Scientist: The target is a helix-turn-helix type 11 domain-containing protein from Enterococcus cecorum: MKQLNDIETRVLELISYNADRPTSCDYIANTTGITERTIKKIINSLILKGVPILGVRGVNGRKSGYYIPRTEEERQNGLRSFTNQIREMIKRQEALEAIDLTTWRNKEDK

The starting minibinder is: MSEEEKEFLELVKELRKFVENNPDLEALDDEIGFNIATLYAIAKNNGYSEEVMEEIAKLTRKFKEIVEARQ

Folding the sequences together gives this model.
Amino acid sequence: MKQLNDIETRVLELISYNADRPTSCDYIANTTGITERTIKKIINSLILKGVPILGVRGVNGRKSGYYIPRTEEERQNGLRSFTNQIREMIKRQEALEAIDLTTWRNKEDK
Amino acid sequence: MSEEEKEFLELVKELRKFVENNPDLEALDDEIGFNIATLYAIAKNNGYSEEVMEEIAKLTRKFKEIVEARQ
Repeated sequence: MKQLNDIETRVLELISYNADRPTSCDYIANTTGITERTIKKIINSLILKGVPILGVRGVNGRKSGYYIPRTEEERQNGLRSFTNQIREMIKRQEALEAIDLTTWRNKEDK
Repeated sequence: MSEEEKEFLELVKELRKFVENNPDLEALDDEIGFNIATLYAIAKNNGYSEEVMEEIAKLTRKFKEIVEARQ
């Protein structure tokens, strides 16, 4: 693991090792006083320095956030979830681009 | 190359095409940047081929070019 600066260390210390209770970006922001945009950049820096941080998107009442996997199973599950999130982002954008703004509301209007 | 690695490579290529086709979609810059960094970490940690690493480099360069052009 590469050398971490003070800000990276502070953010890393807040990141959960529990995939079921990930650390939210807004919790990190409120605790550190750092903007959420900057926190995301710090997370990227930590990953590039070898910290195995995974993101999870909030679904079914679970909060979104970051965690560090403790088992290979957790890591593989998080990687699959992550790659699926990328595909879904692309699908949503492509669907939006395909919508005809002049006709989308023509369904079953009386 | 394993089936897993082939699917990963195709995802990287798909994301690069998405970035190239959406140069004005600034709202997703933070998410795309995070996705690229995570793809890189995955590829390094899994020991994926130089073909995969080069495709990630192409994606990274294109994304940076687009973001900088908007600055």

Colleague: All structures and outcomes here come from comparing computed predictions, not from measurements.

Scientist: The first step changes the binder's Leu25 to His and Ala37 to Thr. Leu25, in a loop, touches target Gln93, and Ala37, in helix 2, meets target Asn44 and Leu48. What happens?

Colleague: Predicted binding is about unchanged, so the starting design remains the reference. His25 has no steady partner, while Thr37 keeps target Asn44 and trades Leu48 for Ile47. Either both edits are tolerated or their effects cancel.

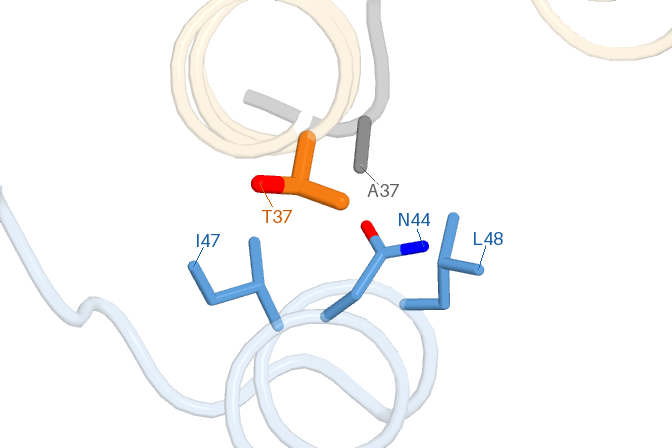
Ala37 to Thr, with the old side chain gray, the new one orange, and target Asn44, Ile47 and Leu48 blue. Each close-up shows one of several predicted models, with close polar atoms joined by dashes; some don't hold up in repeat predictions, and the text doesn't count them.

Scientist: What about Asn45 to Lys? This helix 2 asparagine only grazes target Arg75.

Colleague: That is expected to help greatly, and it becomes the reference. Lys45 rests against target Arg75, while binder Asp30 gains contact with target Lys40, and binder Ala37 with target Ile47. Lysine and arginine are both positive, so the benefit may come from the longer side chain's packing or a resettling of the helix.

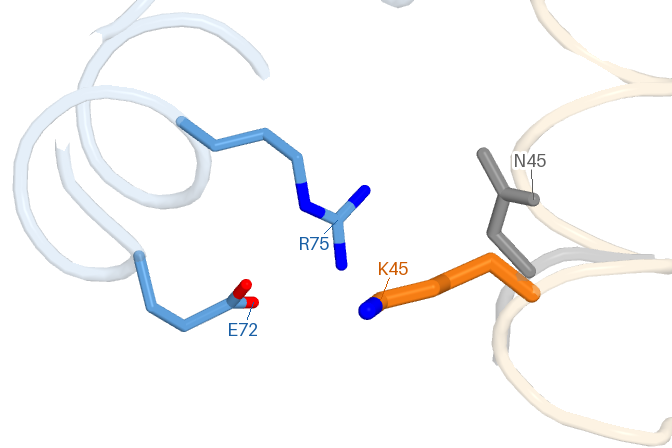
Asn45 to Lys, beside target Glu72 and Arg75.

Scientist: Next come Tyr40 to Asn and Ala41 to Gly, in helix 2. Tyr40 lies against target Leu48, and Ala41 brushes target Ile47.

Colleague: By the model, this variant is far less likely to bind, and it has no reliable placement on the target. Losing the ring may uncover a hydrophobic patch, and glycine may loosen the helix.

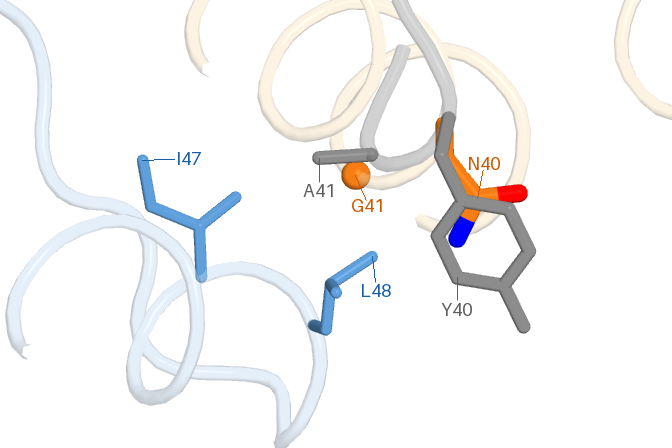
Tyr40 to Asn and Ala41 to Gly, with target Ile47 and Leu48.

Scientist: And Leu15 to Val, Leu25 to Tyr and Ile42 to Met? Leu15, in helix 1, skims target Ile86, Met89 and Ile90. Leu25 meets target Gln93, and Ile42, in helix 2, sits against target Leu79 and Phe82.

Colleague: Together they are expected to hurt badly, leaving the complex uncertain. Flexible methionine might fit the hydrophobic patch less well than branched isoleucine, but the other edits could equally be responsible.

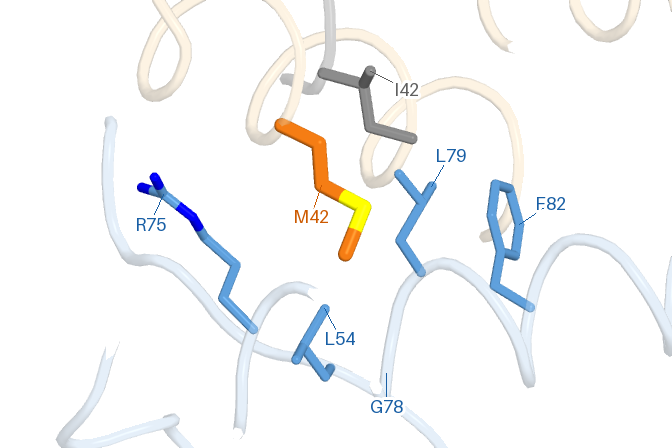
Ile42 to Met, among target Leu54, Arg75, Leu79 and Phe82.

Scientist: Now take Asn22 to Asp in the loop, with Leu28 to Glu and Asp30 to Phe in helix 2. Asn22 lightly touches target Gln93 and Glu97, Leu28 grazes target Met89, and Asp30 forms a salt bridge with target Lys40.

Colleague: Binding becomes much less likely in the model, which finds no trustworthy arrangement. Phenylalanine cannot keep the salt bridge, and the new negative charges may sit poorly near the target's acidic Glu97 and nonpolar Met89.

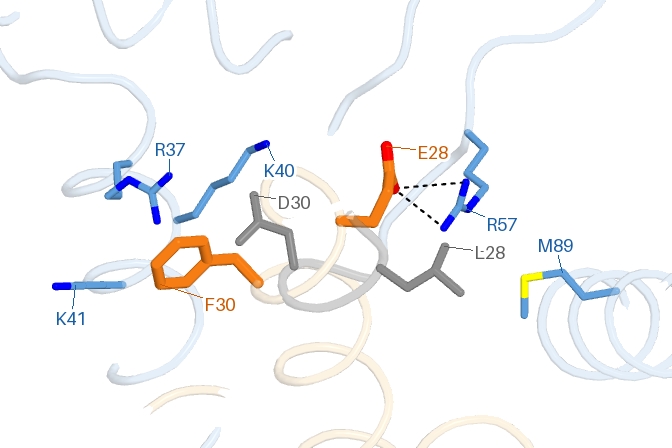
Asp30 to Phe and Leu28 to Glu, with target Arg37, Lys40, Arg57 and Met89.

Scientist: How about Ala37 to Trp, Leu39 to Val and Gln71 to Trp? Ala37 faces target Asn44, Ile47 and Leu48. Leu39, also in helix 2, contacts target Phe82 and Ile86, and the terminal Gln71 just reaches target Arg37.

Colleague: These are expected to hurt a great deal, and the binder's position becomes unclear. The site that accepts threonine at 37 may have no room for tryptophan, and valine may fall short of leucine's partners. No edit is isolated.

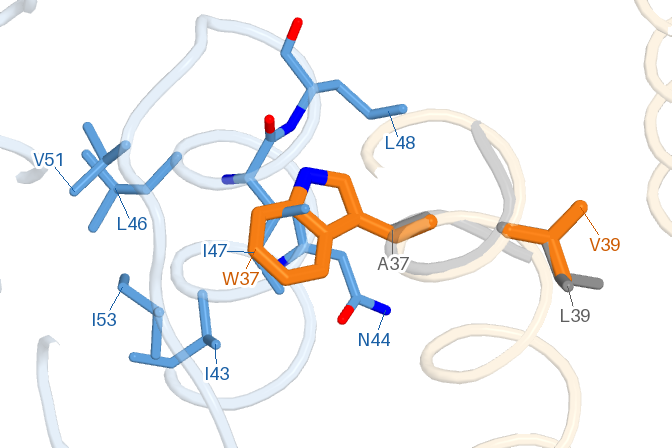
Ala37 to Trp and Leu39 to Val, laid onto the earlier design's pose, with target Asn44, Ile47 and Leu48.

Scientist: The next step pairs Glu31 to Tyr with Thr38 to Ser, in helix 2. Glu31 makes a salt bridge with target Arg57 and touches Met89, while Thr38 leans on target Phe82.

Colleague: The model finds this much less likely to bind and cannot place it confidently. Tyrosine lacks the charge to pair with arginine, and serine lacks threonine's methyl group. Either loss could matter.

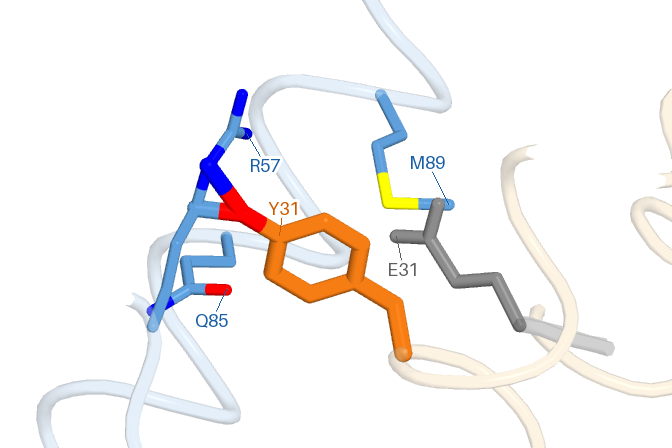
Glu31 to Tyr, near target Arg57, Gln85 and Met89.

Scientist: What of Glu14 to Ala, Lys45 to Ala and Val52 to Thr? Glu14, in helix 1, forms a salt bridge with target Arg87. Lys45 touches target Arg75, and Val52, in helix 3, has no steady target contact.

Colleague: The set is expected to hurt severely, with no dependable structure to inspect. Removing Lys45 is a plausible cause, given the predicted benefit of adding it, though the other edits may contribute.

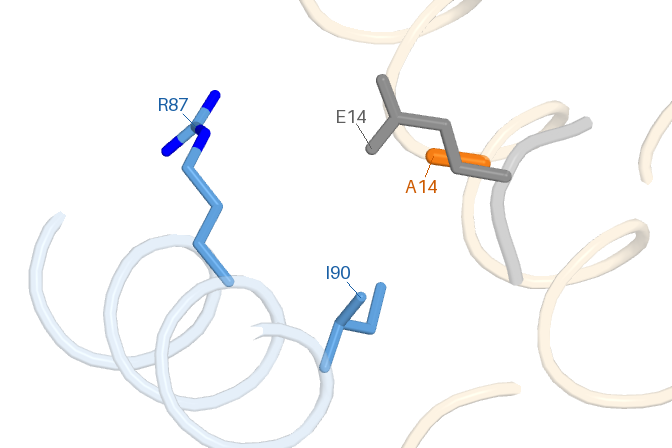
Glu14 to Ala, beside target Arg87 and Ile90.

Scientist: Suppose the edits are Glu14 to Arg and Phe34 to Ile. Glu14 pairs with target Arg87, and Phe34, in helix 2, nestles against target Ile43, Ile47 and Tyr66.

Colleague: That design is far less likely to bind, by the model, and its contacts are unresolved. The new arginine may repel target Arg87, and isoleucine may not cover the surface that the flat ring does.

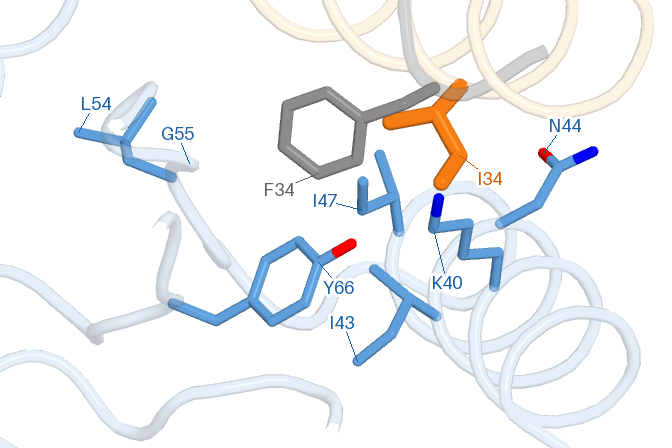
Phe34 to Ile, among target Ile43, Asn44, Ile47 and Tyr66.

Scientist: And Thr38 to Phe with Leu39 to Ile? Both original residues touch target Phe82, and Leu39 also meets target Ile86.

Colleague: The pair is expected to hurt greatly, and no clear binding mode emerges. A ring at 38 could crowd the target, while isoleucine's branch near the backbone could spoil the neighbouring fit.

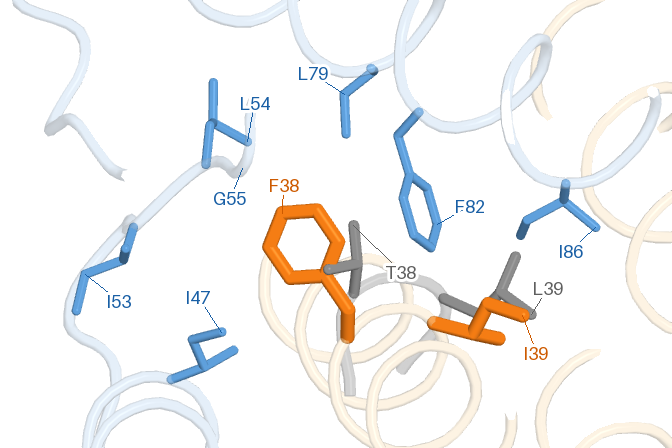
Thr38 to Phe and Leu39 to Ile, with target Ile47, Leu79, Phe82 and Ile86.

Scientist: What does Phe18 to Tyr do alone? This helix 1 ring lies against target Met89, Ile90 and Gln93.

Colleague: One added hydroxyl makes binding far less likely in the model. There is no reliable complex to show why, but the site may be too tight or too nonpolar for that group.

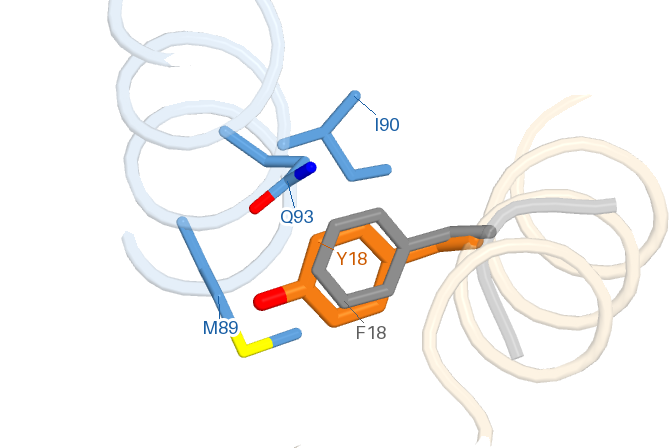
Phe18 to Tyr, against target Met89, Ile90 and Gln93.

Scientist: Then come Glu7 to Asp, Leu25 to Phe and Phe34 to Trp. Glu7, in helix 1, brushes target Arg87. Leu25 touches target Gln93, and Phe34 meets target Ile43, Ile47 and Tyr66.

Colleague: They are expected to hurt heavily, and the placement is doubtful. Both smaller and larger replacements for Phe34 accompany losses, which suggests its shape matters, although neither appears alone.

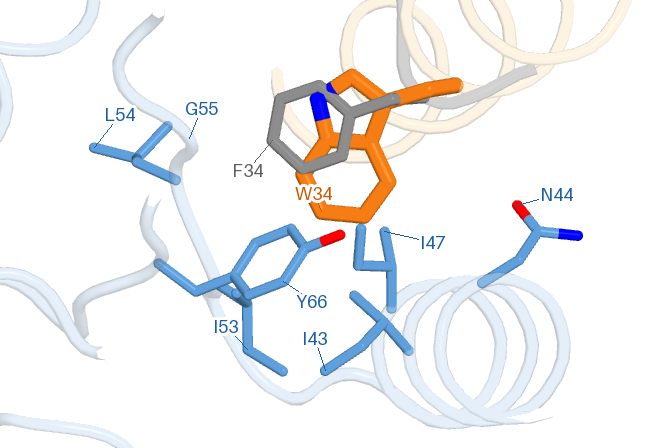
Phe34 to Trp, with target Ile43, Ile47 and Tyr66.

Scientist: How does Leu39 to Tyr fare by itself? The leucine contacts target Phe82 and Ile86.

Colleague: By the model, the design is much less likely to bind, with no convincing fit. This hydrophobic spot probably suits leucine's shape better than a longer ring with a polar tip.

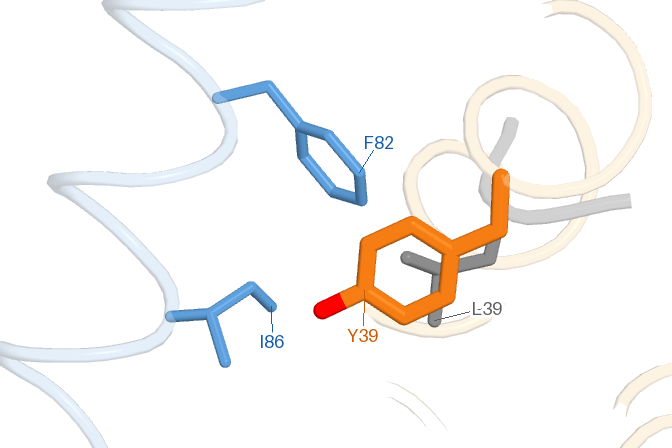
Leu39 to Tyr, beside target Phe82 and Ile86.

Scientist: Next are Glu14 to Ala and Asn35 to Tyr. Glu14 has its salt bridge to target Arg87, and Asn35, in helix 2, touches target Phe82 and Ile86.

Colleague: This is expected to help, and both edits join the reference. Ala14 only grazes target Ile90, while Tyr35 keeps the asparagine's partners and adds target Gln85 and Met89. Binder Phe34 trades target Tyr66 for Phe82, binder Leu11 loses target Arg87, and binder Glu31 loses target Met89. The ring's broader contact may contribute, but so may alanine, which favors helices. The Glu14 salt bridge appears dispensable here.

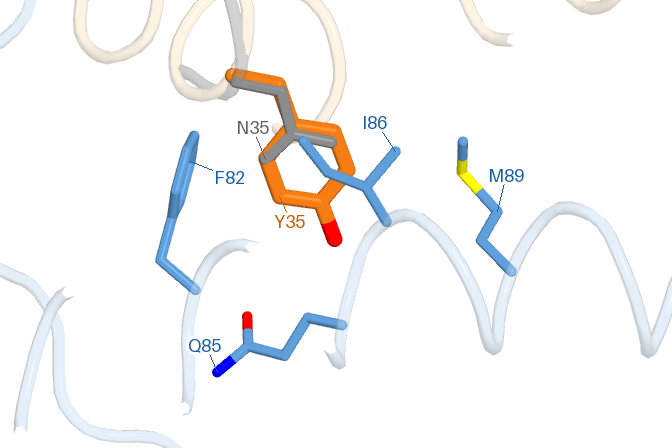
Asn35 to Tyr, with target Phe82, Gln85, Ile86 and Met89.

Scientist: What about Asp24 to Gly, Gly33 to Ala and Tyr35 to Asn? Asp24, in the loop, has no steady target partner. Gly33, in helix 2, skims target Asn44, and Tyr35 covers target Phe82, Gln85, Ile86 and Met89.

Colleague: The model makes this more likely to bind, so it becomes the reference. Gly24 still has no steady contact, Ala33 still skims target Asn44, and Asn35 keeps only target Phe82 and Ile86. Binder Phe34 regains target Tyr66, and binder Leu28 loses target Met89. These contacts do not clearly explain the gain. Alanine may steady the helix and glycine may ease the loop, and the tyrosine is evidently not required.

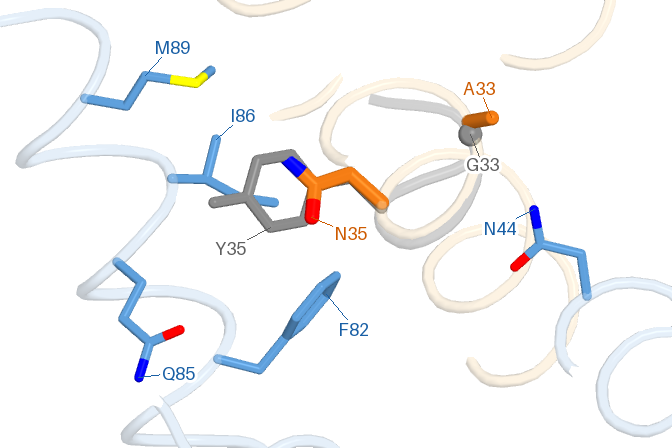
Tyr35 to Asn and Gly33 to Ala, with target Asn44, Phe82, Gln85, Ile86 and Met89.

Scientist: Now consider Glu31 to Tyr with Thr38 to Ile. Glu31 pairs with target Arg57, and Thr38 rests on target Phe82.

Colleague: They are expected to hurt sharply, leaving no credible arrangement. Both steps containing Tyr31 fare poorly, which could reflect the lost salt bridge, but both also replace Thr38.

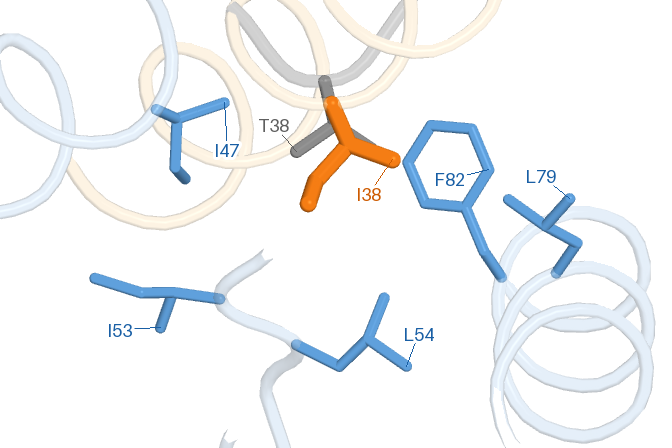
Thr38 to Ile, among target Ile47, Leu54, Leu79 and Phe82.

Scientist: And Asp30 to Val with Leu39 to Arg? Asp30 bridges to target Lys40, and Leu39 sits against target Phe82 and Ile86.

Colleague: Modelled binding is far less likely, and the new contacts cannot be read reliably. The likely trouble is a charge removed where the target offers a partner, a charge added where it is hydrophobic, or both.

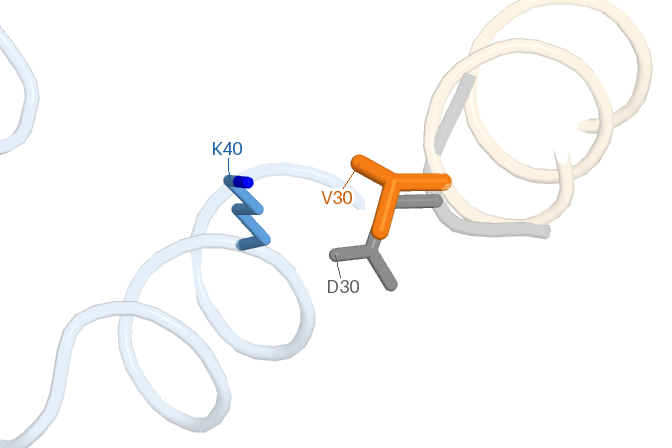
Asp30 to Val, laid onto the earlier design's pose, beside target Lys40.

Scientist: What follows from Asp30 to Glu, Asn35 to Ser and Thr38 to Ser? Asp30 pairs with target Lys40, Asn35 touches target Phe82 and Ile86, and Thr38 also meets that Phe82.

Colleague: Though chemically mild, these edits are expected to hurt greatly, and the complex is again uncertain. Glutamate keeps the charge but changes its reach, and the smaller serines may leave gaps around target Phe82.

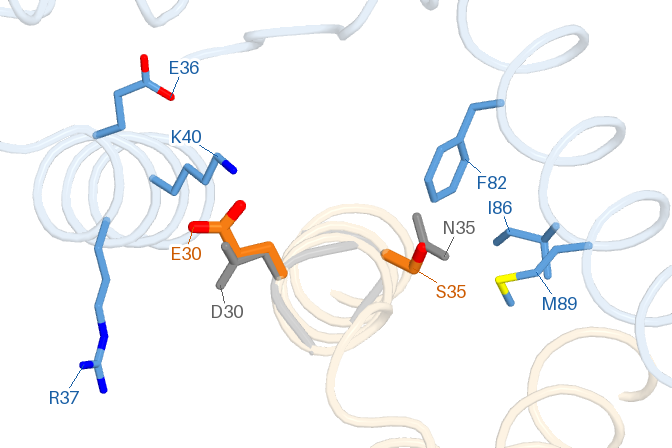
Asp30 to Glu and Asn35 to Ser, laid onto the earlier design's pose, with target Lys40, Phe82 and Ile86.

Scientist: Which design comes out best overall?

Colleague: The one carrying Glu14 to Ala, Asp24 to Gly, Gly33 to Ala and Asn45 to Lys. By the model, it is far more likely to bind than the start, and its interface is confidently predicted.

Its sequence is: MSEEEKEFLELVKALRKFVENNPGLEALDDEIAFNIATLYAIAKKNGYSEEVMEEIAKLTRKFKEIVEARQ

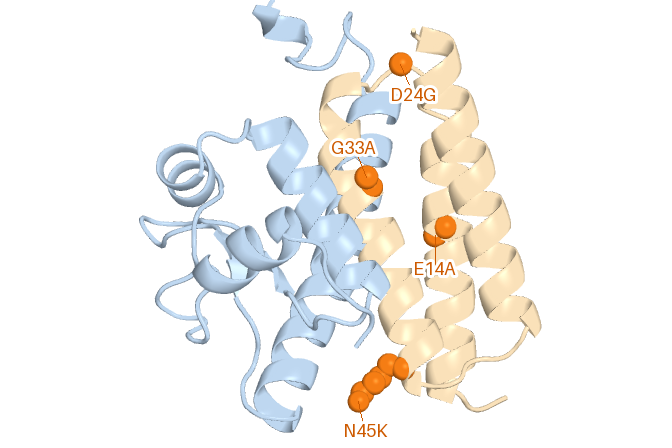
The whole final complex, with the target pale blue, the binder pale orange, and side chains that differ from the start as orange spheres.

Scientist: So what does this target want from a binder?

Colleague: The predictions favor a closely fitted, largely hydrophobic face on helix 2. Binder Phe34 covers target Ile43, Ile47, Tyr66 and Phe82, while binder Leu39 and Ile42 meet the patch formed by target Leu79, Phe82 and Ile86. Compact side chains fit at binder positions 35, 37 and 38, and Tyr40 covers target Leu48. From helix 1, Leu11 meets target Thr83 and Ile86, and Phe18 lies against target Met89, Ile90 and Gln93.

Around that face, they favor acidic Asp30 and Glu31 opposite target Lys40 and Arg57, and the long Lys45 against target Arg75, the only gain traced to a single edit. Binder Ala14, Gly24 and Ala33 may support the fold, but they arrive in combinations.

The clearest thing to avoid is tyrosine at binder position 18 or 39. With less certainty, since those edits are grouped, the predictions also disfavor removing the charges at 30 and 31, reshaping Phe34 or Thr38, and putting great bulk at 37.